Engineer: The target is a cupin type-2 domain-containing protein from Synergistota, possibly one domain of it: MSKGAVLAGRLADLPLGASHAPGIEKRVVFSPGNHWGDYVARHFRVDAGVTTPFHSHPWPHYMFILAGRCKGTIDGAVHQLEGGCWAFVPPDVEHSFENTGDSAFEFICIVPPEGDPEAAN

The starting antibody Fv is: VH: EVQLVESGGGVVQPGRSLRLSCAASGFTFSKYVMHWVRQAPGKGLEWVAVIFTSGTTIYYADSVKGRFTISRDNSKSTLYLQMNNLRAEDTAVYYCARMIWEIDAVRGRSWGALDYWGQGTLVTVSS VL: QSVLTQPPSVSAAPGQKVTISCSGSSSLFDRNGISWYQQLPGTAPKLLIYDNNKRASGIPDRFSGSKSGTSATLGITGLQTGDEADYYCGTWDLSKSRYVFGGGTKLTVL

Modelled complex:
């Protein structure tokens, strides 16, 4: 449960999670035991010029771009994305996202619980 | 220096099988979508198949569906084409090629280009 | 029959300009960028132009490309005898998940 009876709020007011890299902020929005039993929804804010790690893993990403612009490399293709776009990263597919704008790049990323150890306990 | 080297071509009778290999070097093979393209003697280029980076997404030209199988071994930086039930019309030089590509989701457009090619391996199917 | 249509041949003298056309359906051209390939006699194809008008690395600026409507054009200025080759247009058809080539154009330099 998000802070007792709180059922709505600002994303920026959520607790800041463990950082994956400098210039990348993660906040858990929904998780097992916090309104959504089977998935973890995370908000990410990526500083201008920052690129997320290039990697793959056995779980997928379901992504909704909230603001900003990026180049997403997924399965060997470069995707130009901005607020209002969606993206899917299949399991075991290499991917990274580069903030190509001059402001923050923000997105919601949904993974199964094994995809977010911080939220999976 | 990107290099793609095909091997495994030869002369075979109709109905037989052949396996082509393409050894890649000079780039991170696992990051690139790979293609097979063929060219019959005196004819133009004909696309054969594509395999995406993880090896799970694959598409074939209609002329080879059900007979040819594309695969890759990223740990060996090698692309393969298994060709079964070969026909005379499969006679061609077979090239492997690397694709670079971009999708602009905002504008709903894309482009894809085969930026490096091997020198090809000849497959001759004759009785 | 190629999905992309090219003239079978063109010719020009050294030093002249030549253009090679490539046409196709609106459904193919509206959403997919066109690439151009050079195939010298006895060799593998080589990328010249991608995304309609961008030159591949190491390609001299006397090679150019454009696209308008359902037609794409490769331009070659300052024609050299070493430019005698077959030229192909091609594109990744995203909606059909296939690569398509034109039938090819033989350039003769006289």

Where does it sit?

Analyst: Structures and binding effects here are computed, not measured, and reflect a model's judgment of the interface. Numbering is sequential along each chain. Heavy CDR-H3 pairs backbone to backbone with the target strand at V78 and Q80, CDR-H2 meets target loop residue D75, and heavy K31 rests on target F54.

Engineer: How do heavy W to L at position 101 and D to N at 104 affect recognition?

Analyst: Predicted recognition suffers badly. Heavy W101 touches target G76, A77 and V78, and heavy D104 lies against Q80. The variant has no reliable pose, so neither substitution can be singled out.

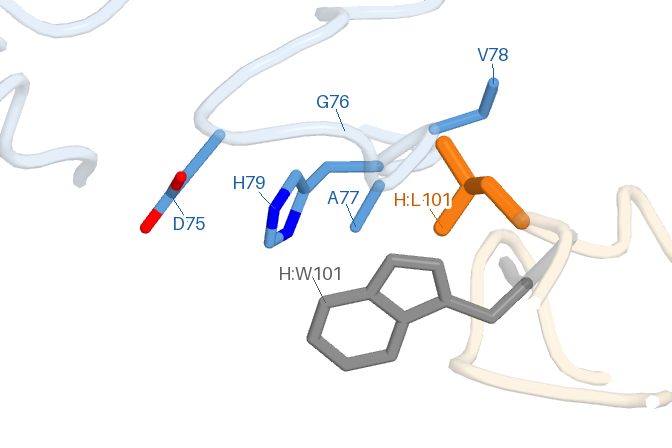
Heavy W to L at 101, overlaid on the earlier pose near target G76 to V78, with the old side chain gray, the new orange and the target blue. Only one of the repeated predictions is pictured each time, with dashes for its possible hydrogen bonds; some don't hold up in repeat predictions, and the text doesn't count them.

Engineer: Would those two, plus heavy T to K at 56 and E to V at 102, be a step backward?

Analyst: Yes, predicted binding worsens sharply. Heavy T56 has no lasting contact to lose, while E102 hydrogen-bonds to target Q80. Again no pose is dependable, so the additions do not rescue the pair.

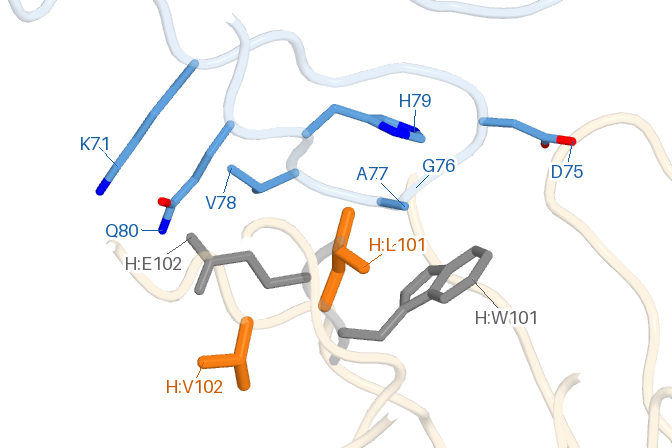
Heavy W to L at 101 and E to V at 102, overlaid on the earlier pose near target G76 to Q80.

Engineer: If I introduce heavy E to V at 102 and A to H at 105, does binding go down?

Analyst: No, it is predicted to rise, making this the incumbent. Heavy V102 lies against target Q80 without the former hydrogen bond. Heavy H105 keeps its backbone pairing, hydrogen-bonds to target H79 and packs against H79 to L81. Heavy V33 and S54 gain contacts with target G76 and D75, while W101 loses G76. Either substitution could be responsible.

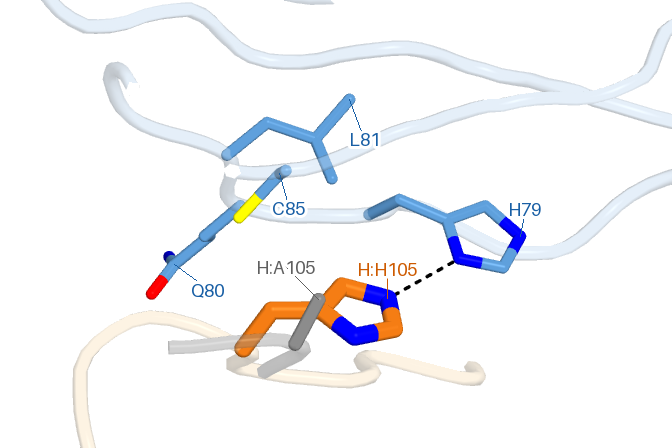
Heavy A to H at 105, beside target H79, Q80 and L81.

Engineer: What happens to recognition with heavy T to R at 57 and W to L at 101?

Analyst: It improves in the prediction, and both carry forward. Heavy T57 only grazes target D75, whereas R57 forms a salt bridge, and heavy T53 and S54 add hydrogen bonds to that loop. Heavy L101 keeps tryptophan's contacts with target A77 and V78. Leucine is thus acceptable here, so the earlier failures may reflect N104 or the different background.

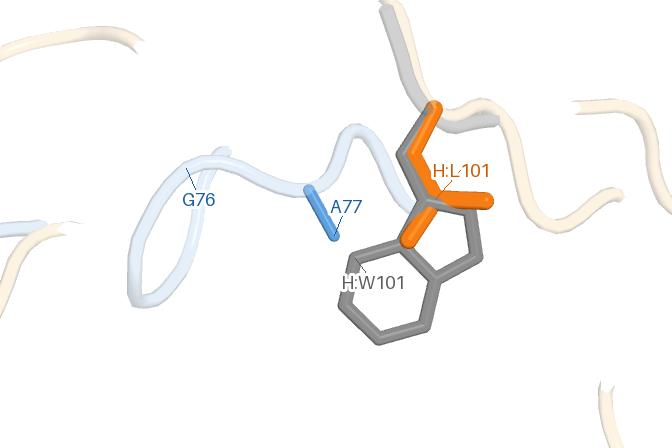
Heavy W to L at 101, beside target G76 and A77.

Engineer: Would heavy V to I at 33, F to Y at 52, T to K at 56 and H to A at 105 set us back?

Analyst: No, they are a predicted step forward and give the new incumbent. The longer heavy I33 reaches target A77 as well as G76, Y52 stays against D75, and K56 gains a salt bridge to D92. Heavy A105 retains only the backbone pairing, so histidine's extra contacts appear dispensable. The credit belongs to the set.

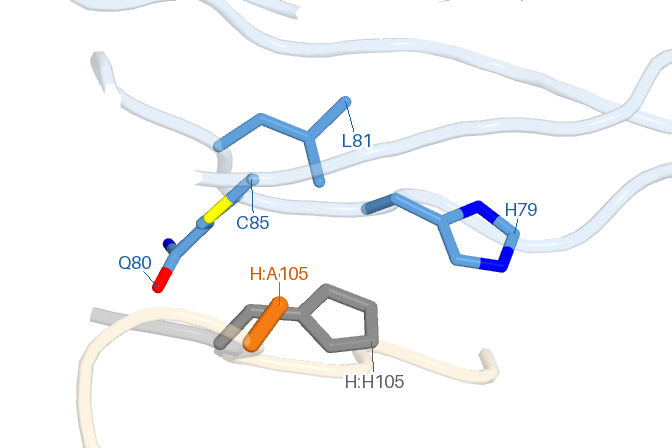
Heavy H to A at 105, beside target H79, Q80 and L81.

Engineer: With heavy I to R at 33 and K to S at 56, does binding fall?

Analyst: Yes, it is expected to drop. Heavy R33 trades packing on target G76 and A77 for a hydrogen bond to the D75 backbone. Heavy S56 gives up the D92 bridge, and T53 and S54 lose hydrogen bonds to D75. Those losses probably outweigh the gains.

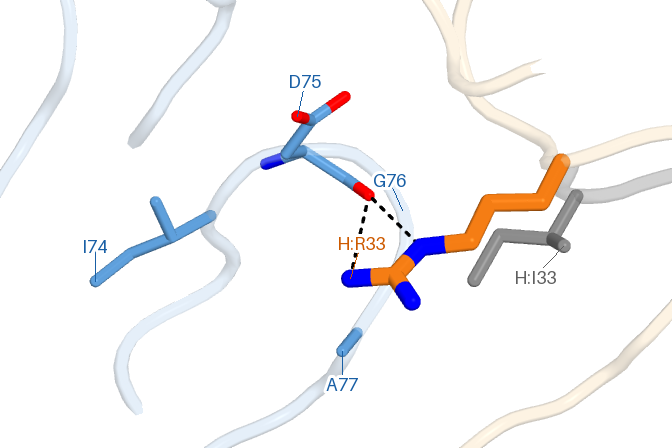
Heavy I to R at 33, near target I74 to A77.

Engineer: How is recognition with heavy I to N at 33 and L to W at 101?

Analyst: Far poorer in the model, with no trustworthy pose. Both original side chains touch target A77. Tryptophan is accommodated in earlier designs, so I suspect polar asparagine at this nonpolar contact, or the combination.

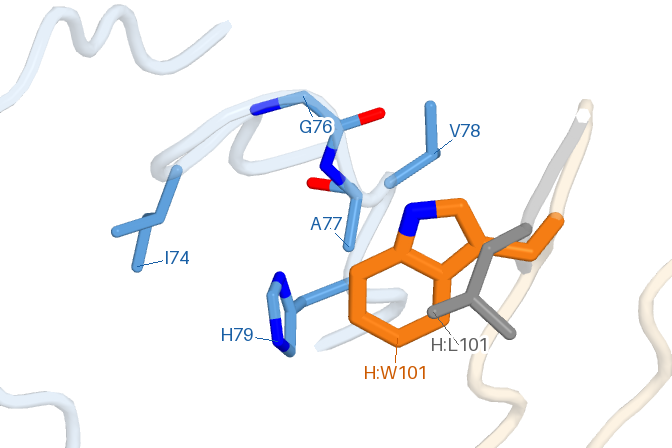
Heavy L to W at 101, overlaid on the earlier pose near target G76 to V78.

Engineer: Are heavy I to L at 33, Y to D at 52, L to T at 101 and V to I at 106 a step backward?

Analyst: Yes, a large predicted one. The incumbent's residues cover target D75 to V78, L81 and E82. Heavy D52 might be repelled by target D75, but without a settled pose, contacts cannot explain the result.

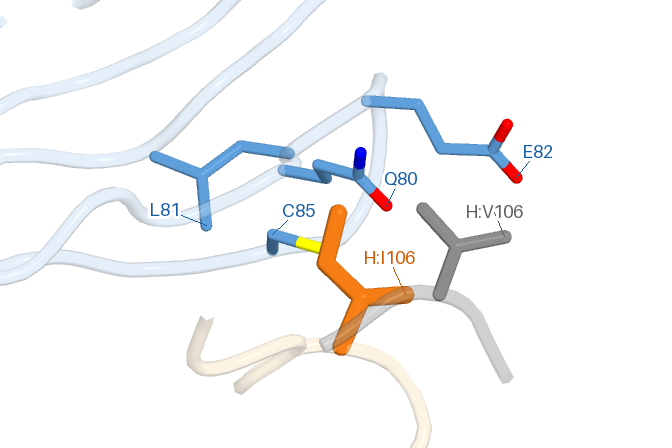
Heavy V to I at 106, overlaid on the earlier pose near target L81 and E82.

Engineer: If I make heavy Y to W at 52 and T to D at 53, is binding reduced?

Analyst: Yes, predicted binding drops steeply. Heavy W52 still packs against target D75. But heavy D53 loses threonine's hydrogen bonds to D75 and brings negative charge near target D75 and E94, and the heavy R57 bridge disappears. Repulsion is a plausible cause.

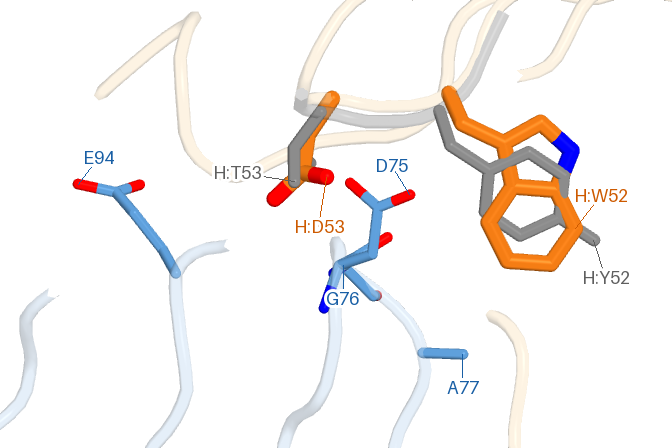
Heavy T to D at 53 and Y to W at 52, near target D75, G76 and E94.

Engineer: What do heavy I to R at 33, Y to S at 52, T to N at 53 and K to R at 56 do to recognition?

Analyst: Modelled recognition suffers greatly. Heavy R33 and S52 hydrogen-bond to target D75, but N53 lacks threonine's bonds to it. Heavy R56 lies against target P90 and V93 instead of bridging to D92, and the R57 bridge goes too. The new bonds seem poor compensation.

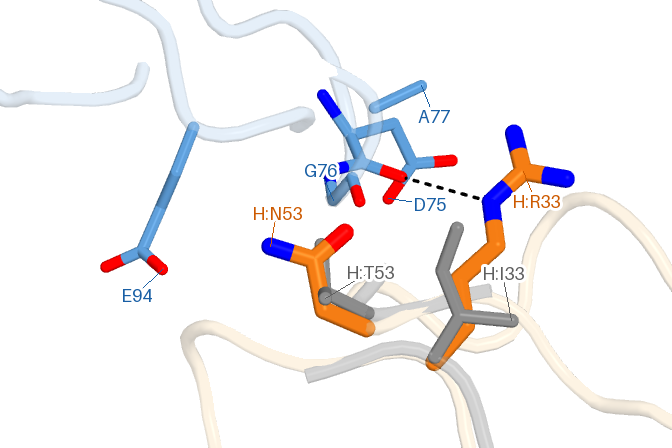
Heavy T to N at 53 and I to R at 33, near target D75 to A77 and E94.

Engineer: Would heavy R to N at 57 and L to F at 101 lose ground?

Analyst: Yes, computed binding worsens. Heavy F101 keeps leucine's contacts, while neutral N57 merely brushes target D75. The missing salt bridge is the likelier cause.

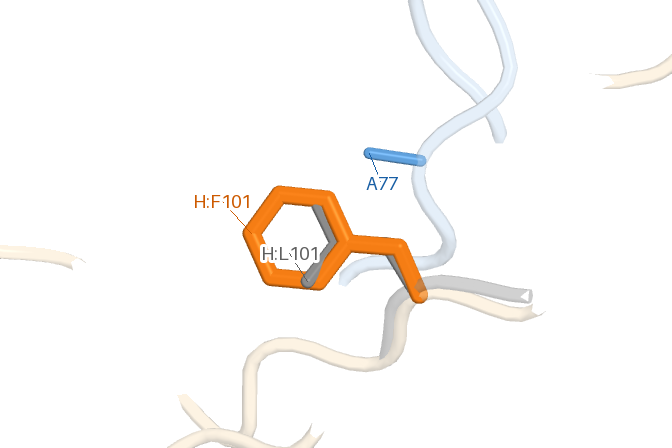
Heavy L to F at 101, beside target A77.

Engineer: Does binding go down with heavy K to R at 31 and D to E at 104?

Analyst: No, it is predicted to hold about steady, and the incumbent stays. Both substitutions preserve charge. Heavy R31 rests on target F54 as lysine does, and E104 loosens the Q80 contact at little apparent cost.

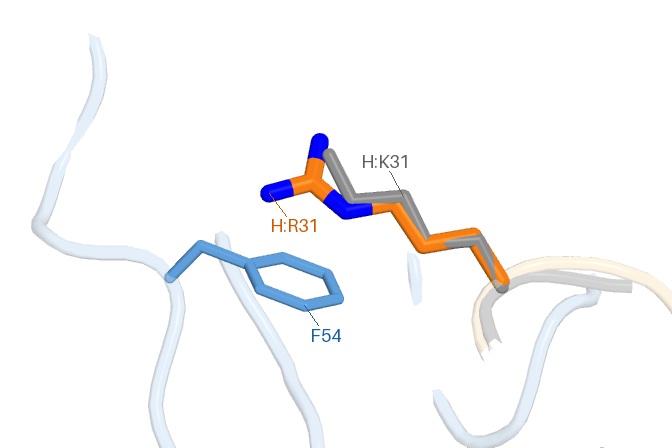
Heavy K to R at 31, beside target F54.

Engineer: How does recognition respond to heavy I to H at 103 and V to N at 106?

Analyst: It is predicted to deteriorate severely, with no credible pose. Heavy I103 pairs with the target strand and packs against H79, while V106 covers L81 and E82. More polar replacements may undermine that packing.

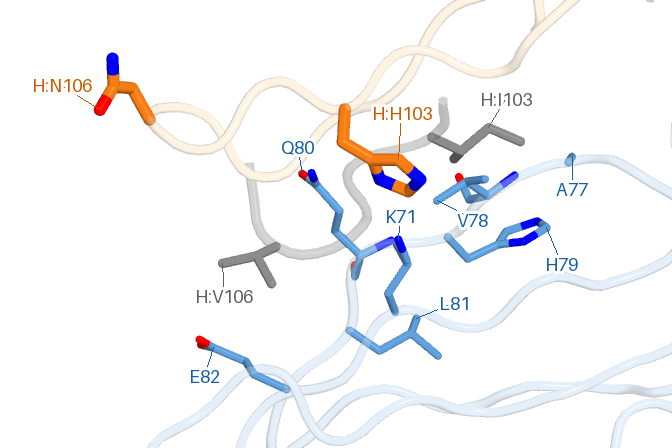
Heavy I to H at 103 and V to N at 106, overlaid on the earlier pose along target V78 to E82.

Engineer: Would heavy Y to W at 52 with T to I at 53 be a setback?

Analyst: Yes, predicted binding weakens. Packing persists at both positions, and heavy I53 keeps its backbone bond to target D75, but it lacks threonine's hydroxyl and the associated hydrogen bonds. That may explain the decline, though W52 could contribute.

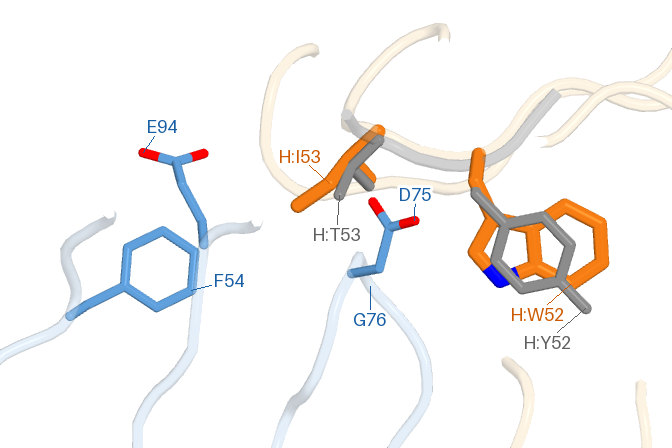
Heavy T to I at 53 and Y to W at 52, near target F54, D75, G76 and E94.

Engineer: Which design is best overall?

Analyst: The incumbent carrying heavy I33, Y52, K56, R57, L101 and V102. It is predicted to bind far better than the start, with a confidently modelled interface: VH: EVQLVESGGGVVQPGRSLRLSCAASGFTFSKYIMHWVRQAPGKGLEWVAVIYTSGKRIYYADSVKGRFTISRDNSKSTLYLQMNNLRAEDTAVYYCARMILVIDAVRGRSWGALDYWGQGTLVTVSS VL: QSVLTQPPSVSAAPGQKVTISCSGSSSLFDRNGISWYQQLPGTAPKLLIYDNNKRASGIPDRFSGSKSGTSATLGITGLQTGDEADYYCGTWDLSKSRYVFGGGTKLTVL

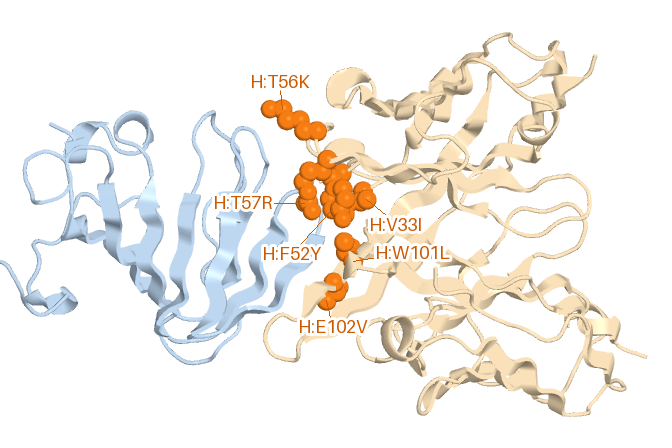
The final complex, target pale blue and binder pale orange, with side chains that differ from the start as orange spheres.

Engineer: What does this target want from a binder?

Analyst: The predictions favor backbone pairing of heavy 101, 103 and 105 with target V78 and Q80, supported by nonpolar side chains at heavy 33, 101, 103 and 106. Around target D75, they favor an aromatic residue at heavy 52, hydroxyls at 53 and 54, and arginine at 57, with lysine at 56 reaching target D92. Heavy 31 accepts lysine or arginine against target F54.

They argue against acidic residues near target D75 and E94, polar replacements at the nonpolar contacts, and giving up either salt bridge. Since substitutions come in groups, each individual preference remains an inference.